# Edits to a minibinder against a cyanobacterial plasmid stabilization protein

The site on this target, a plasmid stabilization system protein from Cyanobacteriota, poses a problem of mixed chemistry. Aliphatic and aromatic side chains share the surface with aspartates, glutamines and arginines, spread over helices and strands. A binder has to cover the nonpolar parts while compensating for any water it strips from the polar ones.

Target sequence: MTKRIIITPKASQDIDDHFMYISSINQNAALRFFDAVRETLANLARMSEIGSLYPINNVHLEKLRRWSVKGFEKYLIFYLSFEDRILIVRILHSARDIERILKEE

The starting design, a helical minibinder of 90 residues: MTLEEMQEELRSIIRGNASPQENLRRVKALLKAAKVALKAAEAAYAAGEGDPKDMKKLVDDLELLVEHLKFFQWVTEDQVEAAEEAARNQ

This is the structural model for those sequences.
């Protein structure tokens, strides 16, 4: 059964920031980025267990999972899986200080 | 509305604190306006109006804006459904 996808306000801002950055470099890639995010999230909604567990010292992010955006492997989706929904916590570029950012969530 | 005004309105929606229902209304209205502007820009480009490089860039930027708005309409529709579900369960 396909789970509902819930995108947090911070994850929405992440997507917008990534789109703006990519569009400043490669306009065709920016167009593909939205399709890639949508496709990847739909896949996670069907199979939310495919993302690797990503242990982080933050009680609010117990059992956090990580999965890359299809075709944009440096862009990582961090999400929580529940019975009927997945919660997209952040979408972060792999060059960022991921541990520090997630501890502050 | 100009391209710049539409881009700023979308950013205000994404970063603001309005209800999901208000945001959906705003995104839908903005998407309609962006599609009208894109058609007008495409017609102007095809007719050779203005500088071809500037007009092509306007068309490209409006295409990007339309896709951006379609994506955030999809996001916002889910937020509205979640809010309506929460209200029914009170």
């Amino acid at each position: 059964m396909t789970k509902r996808i819930i995108i947090t306000p911070k994850a929405s801002q992440d997507i917008d920031d990534h789109f703006m950055y990519i569009s400043s470099i490669n306009q065709n890639a920016a167009l593909r980025f939205f399709d890639a995010v949508r496709e990847t999230l739909a896949n996670l909604a069907r199979m939310s267990e495919i993302g690797s567990l990503y242990p982080i010292n933050n009680v609010h992010l117990e059992k956090l999972r990580r999965w890359s955006v299809k075709g944009f492997e440096k862009y990582l989706i961090f999400y929580l899986s529940f019975e009927d929904r997945i919660l997209i916590v952040r979408i972060l570029h792999s060059a960022r200080d991921i541990e520090r950012i997630l501890k502050e969530e | 509305m100009t391209l710049e005004e539409m881009q700023e309105e979308l950013r205000s929606i994404i970063r603001g604190n309005a209800s999901p229902q208000e945001n959906l209304r705003r995104v839908k209205a903005l998407l309609k306006a962006a599609k009208v502007a894109l058609k007008a820009a495409e017609a102007a480009y095809a007719a050779g109006e203005g500088d071809p490089k500037d007009m092509k860039k306007l068309v490209d930027d409006l295409e990007l804006l339309v896709e951006h708005l379609k994506f955030f309409q999809w996001v916002t529709e889910d937020q509205v459904e979640a809010a309506e579900e929460a209200a029914r369960n009170q």

The binder meets the target mainly through its third helix, with further contacts from its first. All structures here are computer models, and the effects on binding are predicted from them, not measured. Each design makes one edit to the working design, meaning the best so far, and is compared with it.

Design 1. F72K replaces a phenylalanine on the binder's third helix that rests against the target's Ser12. The edit is computed to be strongly favorable and enters the working design. Lys72 lies along the target's Asp16 and forms a salt bridge with it. On the binder's first helix, Ile14 and Arg15 lose contact with the target's Gln13, and Arg15 gives up its own salt bridge to Asp16. A flexible, positively charged side chain probably suits this polar, acidic spot much better than a nonpolar ring does.

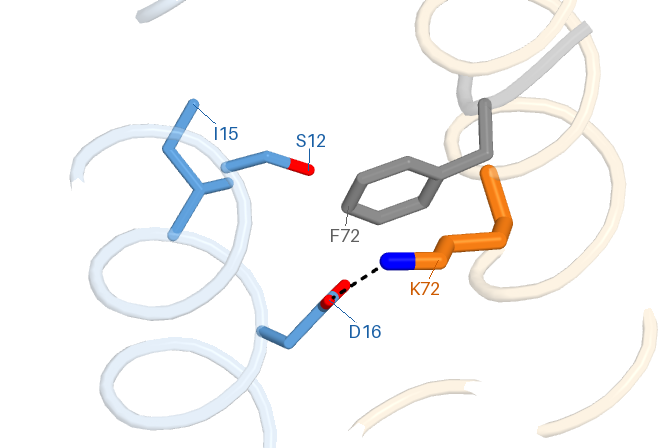
The F72K edit, with the old side chain in gray, the new one in orange, and the target's Ser12, Ile15 and Asp16 in blue. Here and below, any dashes link polar atoms that lie close in one sampled model; some don't hold up in repeat predictions, and the text doesn't count them.

Design 2. The binder's Asp60, on the third helix, touches the target's Gln27 and makes a backbone hydrogen bond with it. D60A trims it to a methyl group. The computed effect is neutral, and the aspartate stays. Ala60 only grazes Gln27, which suggests that the original contact contributes little.

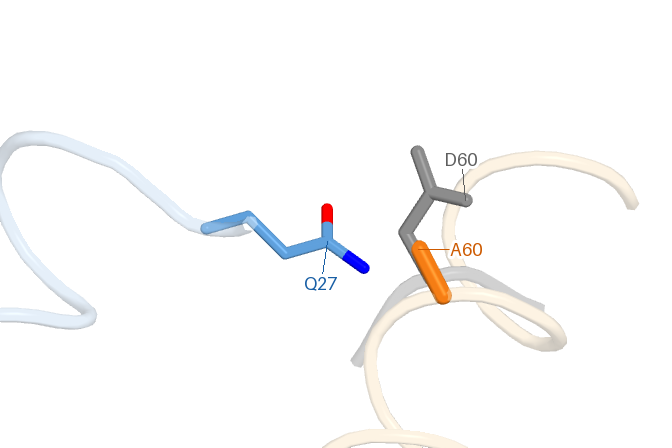
The D60A edit beside the target's Gln27.

Design 3. L64Y puts an aromatic ring in place of a third-helix leucine nestled among the target's Phe19, Ser23, Gln27 and Leu31. This is computed to be strongly unfavorable, so the leucine is retained. Tyr64 still touches Gln27 and Leu31 and hydrogen bonds to the Gln27 backbone, but it no longer meets Phe19 or Ser23. Elsewhere, the binder's Val75 gains contact with the target's Ile7. The ring may be too large to settle against Phe19, a cost that the new contacts apparently do not repay.

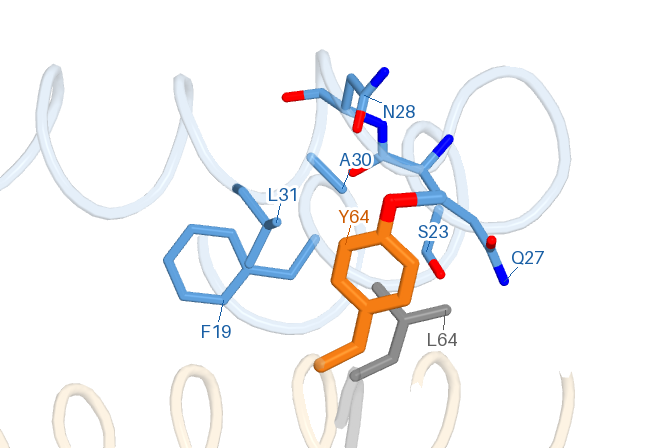
The L64Y edit among target residues including Phe19, Ser23, Gln27 and Leu31.

Design 4. Phe71, on the binder's third helix, sits against the target's Ile15, Phe34, Val37 and Arg38. F71I exchanges it for a shorter, branched hydrophobic residue. The exchange is computed to be highly unfavorable and is not kept. Of the four partners, Ile71 reaches only Phe34. The binder's Glu67 also comes near the like-charged target Asp35, while its Val75 touches the target's Ile7 and its Asp78 hydrogen bonds to that residue's backbone. Hydrophobic character alone seems insufficient at position 71, where the length and breadth of the ring probably fill the space.

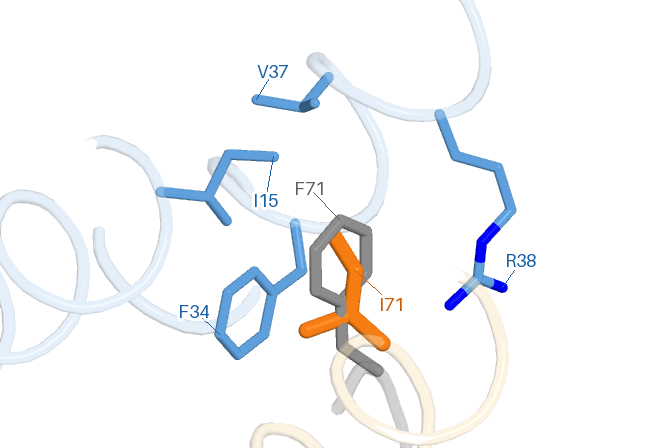
The F71I edit with the target's Ile15, Phe34, Val37 and Arg38.

Design 5. R15Y changes a first-helix arginine that has no persistent contact with the target in the working design. Tyrosine here is computed to be favorable, and it is carried forward alongside Lys72. Tyr15 leans on the target's Gln13 and hydrogen bonds to Asp17, and the neighboring binder residue Ile14 gains a backbone hydrogen bond with Gln13. The likely advantage is that one side chain offers both a flat face for the glutamine and a hydroxyl for the carboxylate.

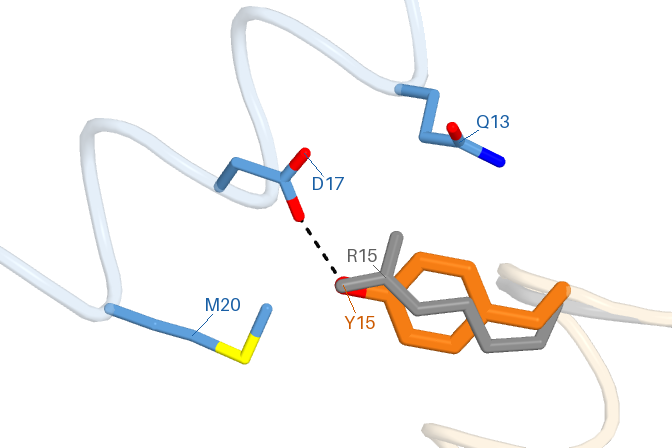
The R15Y edit near the target's Gln13, Asp17 and Met20.

Design 6. The binder's Asp78, farther along the third helix, forms a salt bridge with Arg4 on a target strand. D78L substitutes a nonpolar side chain of similar shape. The edit is computed to be favorable and joins the working design. The salt bridge is gone, and Leu78 rests on the target's Ile7, which the binder's Trp74 no longer touches. In addition, the binder's Gln79 hydrogen bonds to the Ile7 backbone and its Ala82 meets the target's Ile6. A closer fit along the strand plausibly outweighs an ion pair that must compete with water.

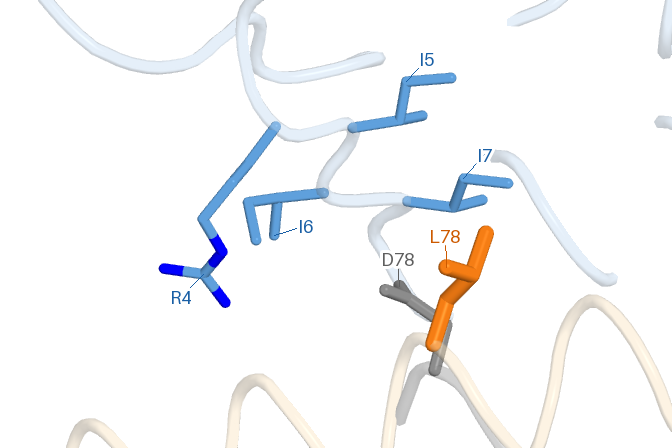
The D78L edit alongside the target's Arg4, Ile5, Ile6 and Ile7.

Design 7. L78M swaps that leucine, which touches the target's Ile7, for the longer and more flexible methionine. It is computed to make no appreciable difference, and leucine remains. Met78 contacts the target's Ile5 as well as Ile7. Either nonpolar side chain seems able to cover this part of the strand, and methionine's extra reach may be offset by the cost of holding it still.

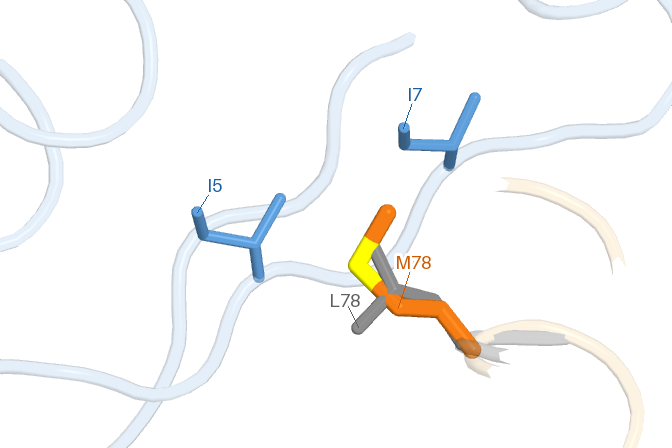
The L78M edit with the target's Ile5 and Ile7.

Design 8. A33E adds a negative charge to the binder's second helix, at an alanine with no lasting target contact. The result is computed to be neutral, leaving the working design as it is. Glu33 finds no partner on the target either, presumably because the position lies away from the interface.

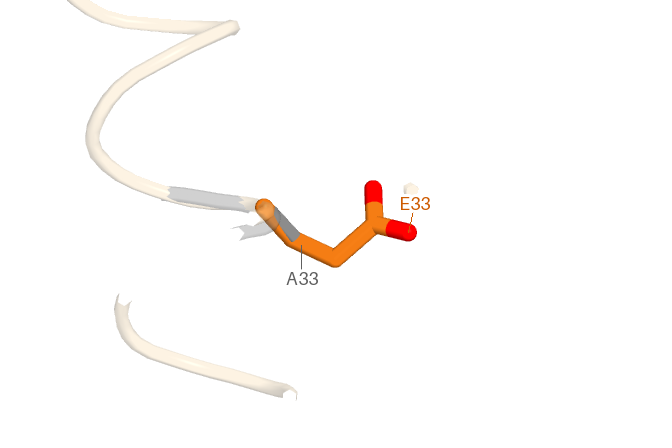
The A33E edit, with no target residue close enough to be drawn.

Design 9. Glu67, on the binder's third helix, lies against the target's Leu31, and E67I makes it nonpolar. The edit is computed to be neither favorable nor unfavorable and is set aside. Ile67 touches both Leu31 and the target's Phe34. The contacts do not explain why this added hydrophobic packing brings no gain.

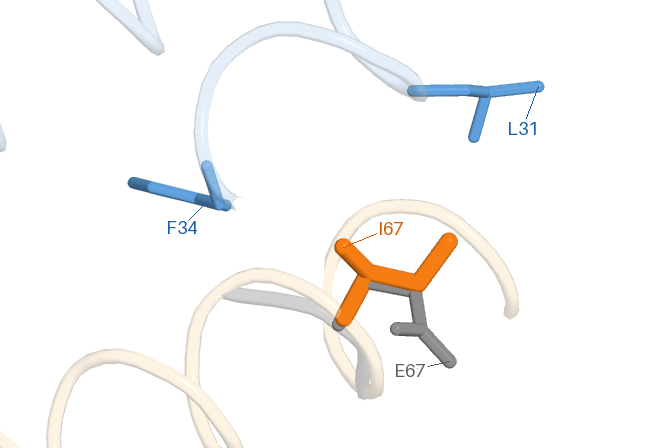
The E67I edit next to the target's Leu31 and Phe34.

Design 10. H68W enlarges a third-helix histidine that hydrogen bonds to the target's Asp16 and is in close contact with Asp16, Phe19, Met20 and Phe34. Tryptophan is computed to be about equivalent, so histidine stays. Trp68 preserves the hydrogen bond and the contacts with Phe19, Met20 and Phe34. The binder's Tyr15 now reaches Met20, whereas its Leu64 and Trp74 part from the target's Ser23 and Leu41, respectively. Both histidine and tryptophan combine an aromatic surface with a ring NH, which may let them do the same job.

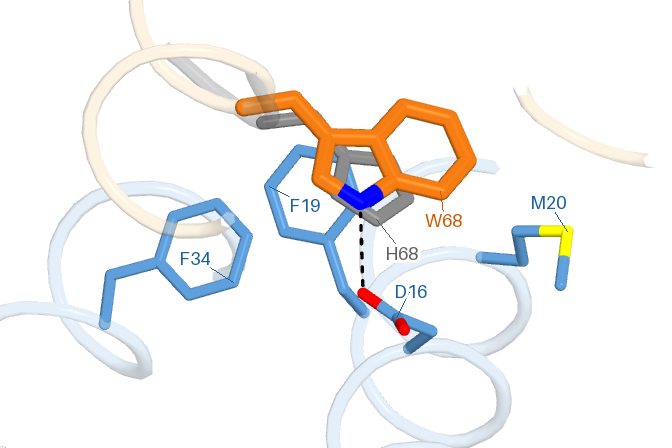
The H68W edit with the target's Asp16, Phe19, Met20 and Phe34.

Design 11. The binder's Val75 touches the target's Ile7 from the third helix, and V75F places a much larger side chain there. This is computed to be unfavorable, and valine is kept. Phe75 reaches the target's Ile7, Ser12, Ile15 and Leu41. However, the binder's Gln79 loses its hydrogen bond to the Ile7 backbone, and its His68 no longer packs against the target's Asp16. The ring may act as a wedge, gaining contacts of its own while disturbing those on either side.

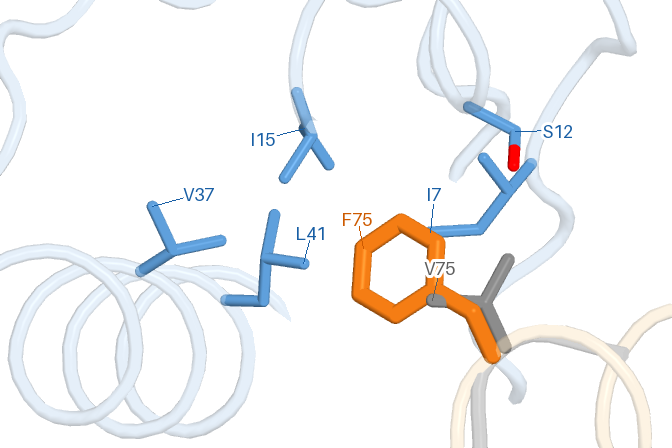
The V75F edit among the target's Ile7, Ser12, Ile15, Val37 and Leu41.

Design 12. E67W replaces the binder glutamate that lies against the target's Leu31 with tryptophan. The computed outcome is essentially unchanged, and the edit is not adopted. Trp67 covers the target's Leu31 and Phe34 and hydrogen bonds to the Leu31 backbone. The position appears to have room for a large ring, although, as with isoleucine, more contact yields no predicted advantage.

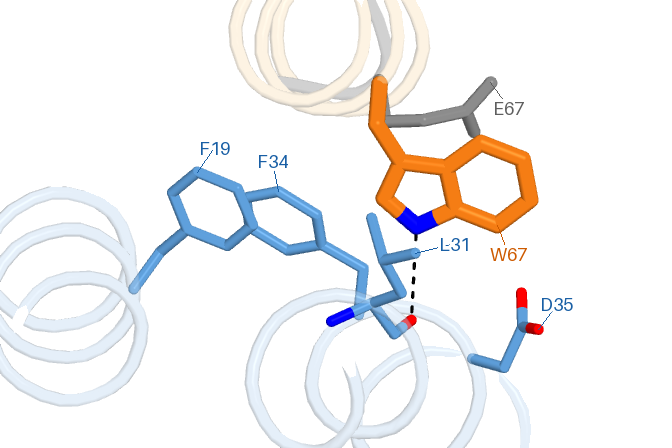
The E67W edit near the target's Phe19, Leu31, Phe34 and Asp35.

Design 13. E67Y turns the same glutamate beside the target's Leu31 into tyrosine. This too is computed to be neutral, and Glu67 remains. Tyr67 touches the target's Leu31 and Phe34 and forms hydrogen bonds with Asp35 and the Leu31 backbone. Meanwhile, packing is lost between the binder's Leu64 and Leu31, and between its His68 and the target's Asp16. Gains and losses may cancel, but the simpler reading of all the variants is that position 67 has little influence.

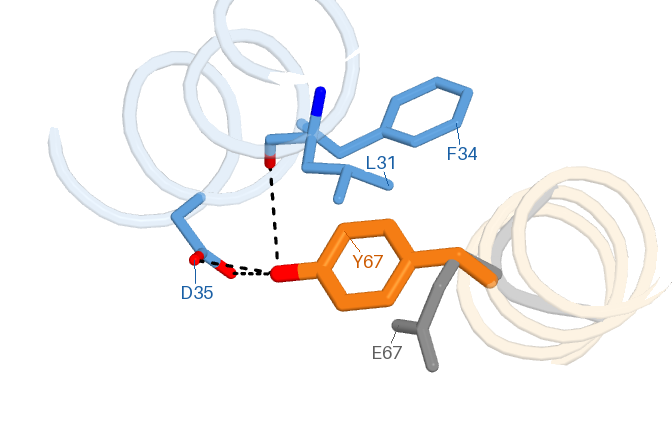
The E67Y edit with the target's Leu31, Phe34 and Asp35.

Design 14. S12R introduces a long, positively charged side chain at the binder's own Ser12, a first-helix residue that does not consistently touch the target. It is computed to have no real effect and is not carried forward. Arg12 likewise makes no stable contact. Positive charge probably helps only where it can reach an acidic partner, as the binder's Lys72 does.

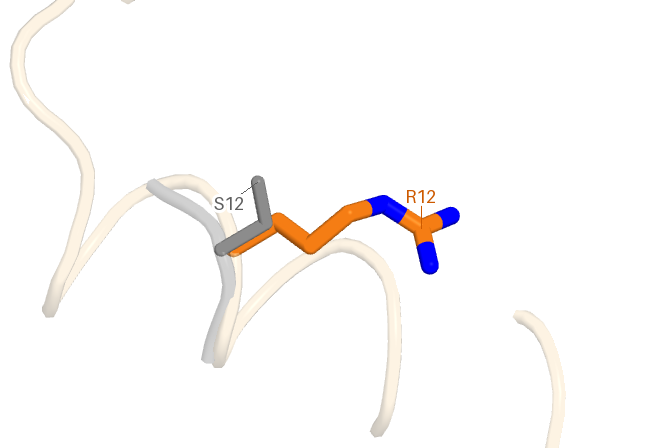
The binder's S12R edit, with no target residue near enough to be shown.

Design 15. Tyr15, on the binder's first helix, leans on the target's Gln13 and hydrogen bonds to Asp17. Y15I removes both its ring and its hydroxyl. The edit is computed to be unfavorable, so tyrosine stays. Ile15 scarcely reaches Gln13 and cannot bond to Asp17, and the backbone hydrogen bond between the binder's Ile14 and Gln13 disappears. Since arginine also lacks these interactions, tyrosine's advantage seems to come from its particular shape and polarity, though the ring and hydroxyl are not tested separately.

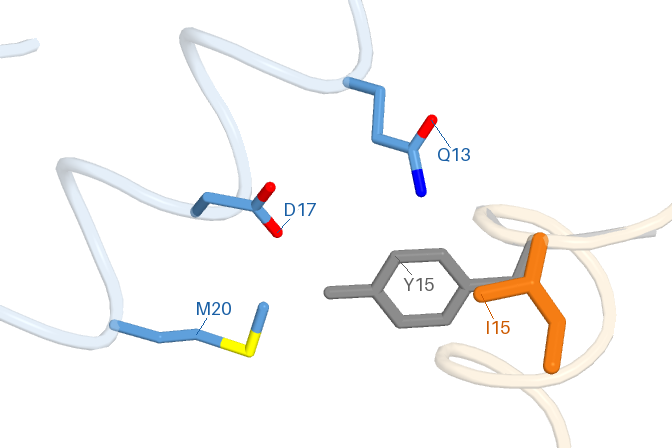
The Y15I edit beside the target's Gln13, Asp17 and Met20.

Design 16. D60S puts a small, uncharged polar residue in place of the binder aspartate that touches the target's Gln27 and shares a backbone hydrogen bond with it. Serine is computed to be neutral, and the working design is unaltered. Ser60 makes a hydrogen bond to Gln27. Because aspartate, alanine and serine fare alike, neither charge nor hydrogen bonding appears to matter much here.

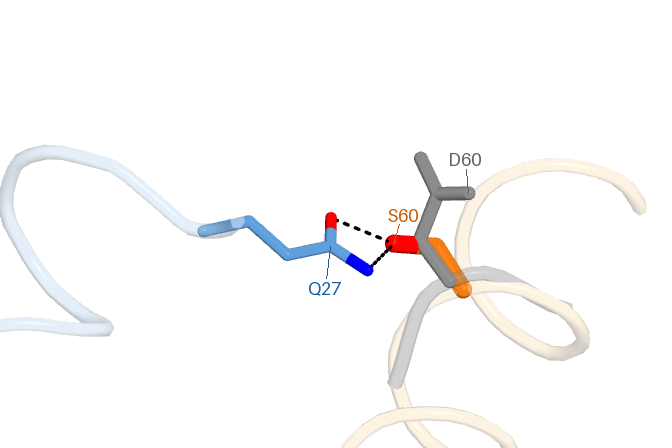
The D60S edit with the target's Gln27.

Design 17. L64T shortens the binder leucine that contacts the target's Phe19, Ser23, Gln27 and Leu31. The design is computed to be on a par with the working design, which keeps its leucine. Thr64 touches only Phe19. Fewer contacts are thus tolerated, which suggests that tyrosine's penalty at this position comes from its bulk, from losing Phe19, or from both.

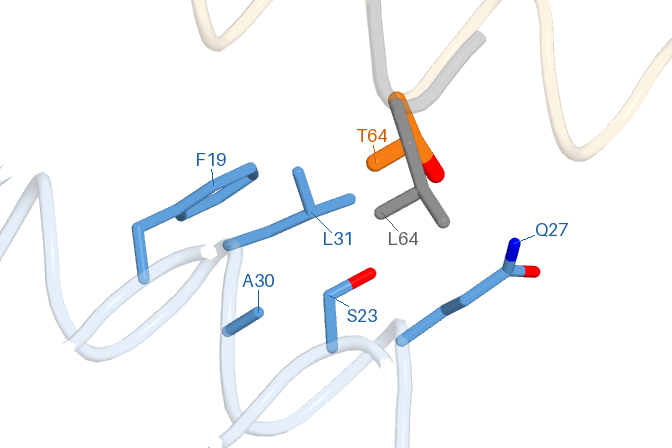
The L64T edit among the target's Phe19, Ser23, Gln27, Ala30 and Leu31.

Design 18. Ile14, on the binder's first helix, rests against the target's Asp16 and makes a backbone hydrogen bond with Gln13. I14L keeps its size but moves the branch point. The change is computed to be unfavorable, and isoleucine is retained. Leu14 still touches Asp16, but the bond with Gln13 is lost. The binder's His68 and Lys72 also stop packing against Asp16, and its Gln79 loses the hydrogen bond to the target's Ile7 backbone. These scattered losses suggest that the shape of residue 14 influences how both helices sit on the target.

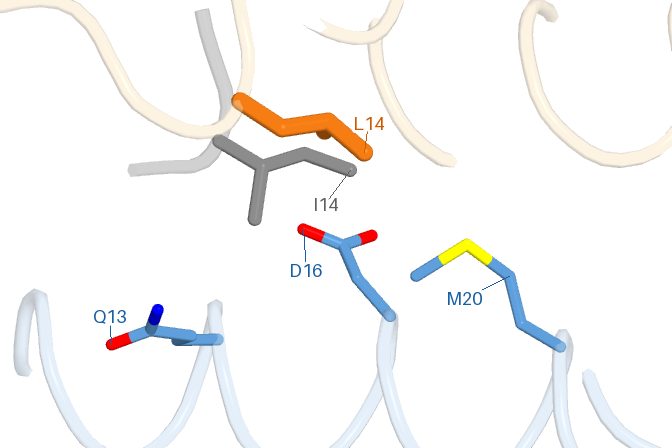
The I14L edit near the target's Gln13, Asp16 and Met20.

The best design overall is design 6, which carries F72K, R15Y and D78L. Together these edits are computed to be strongly favorable relative to the start, and the interface is predicted with confidence.

Final sequence: MTLEEMQEELRSIIYGNASPQENLRRVKALLKAAKVALKAAEAAYAAGEGDPKDMKKLVDDLELLVEHLKFKQWVTELQVEAAEEAARNQ

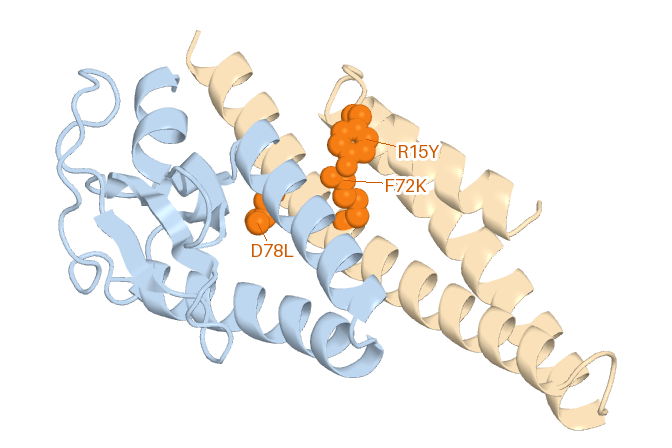
The whole final complex, with the target in pale blue, the binder in pale orange, and the side chains that differ from the start as orange spheres.

The predictions favor a binder that matches each part of this site with its own chemistry. Against the target's Ile15, Phe34, Val37 and Arg38, they strongly prefer phenylalanine to the smaller isoleucine at binder position 71. Along the target's strand, they favor a nonpolar residue at position 78, either leucine or methionine, and a compact valine at 75, both touching Ile7. The final model also joins the binder's Gln79 to the Ile7 backbone, its Trp74 to the target's Arg38 and Leu41, and its Glu85 to the target's Arg4 and Arg85, although no edit tests these binder residues directly.

At the polar patch formed by the target's Ser12, Gln13, Asp16 and Asp17, the predictions favor specific partners. Lysine at binder position 72 pairs with Asp16 and, in the final model, hydrogen bonds to Ser12. Tyrosine at 15 spans Gln13 and Asp17, isoleucine is preferred at 14, and either histidine or tryptophan at 68 supplies a ring that hydrogen bonds to Asp16. Binder positions 60 and 67 accept all the side chains tried, as do 12 and 33 outside the interface, and 64 accepts leucine or threonine. The predictions argue against bulky rings at 64 and 75, a nonpolar ring at 72, aspartate at 78, arginine or isoleucine at 15, and leucine at 14. They give no reward for added contacts alone, particularly when those come at the expense of neighboring residues.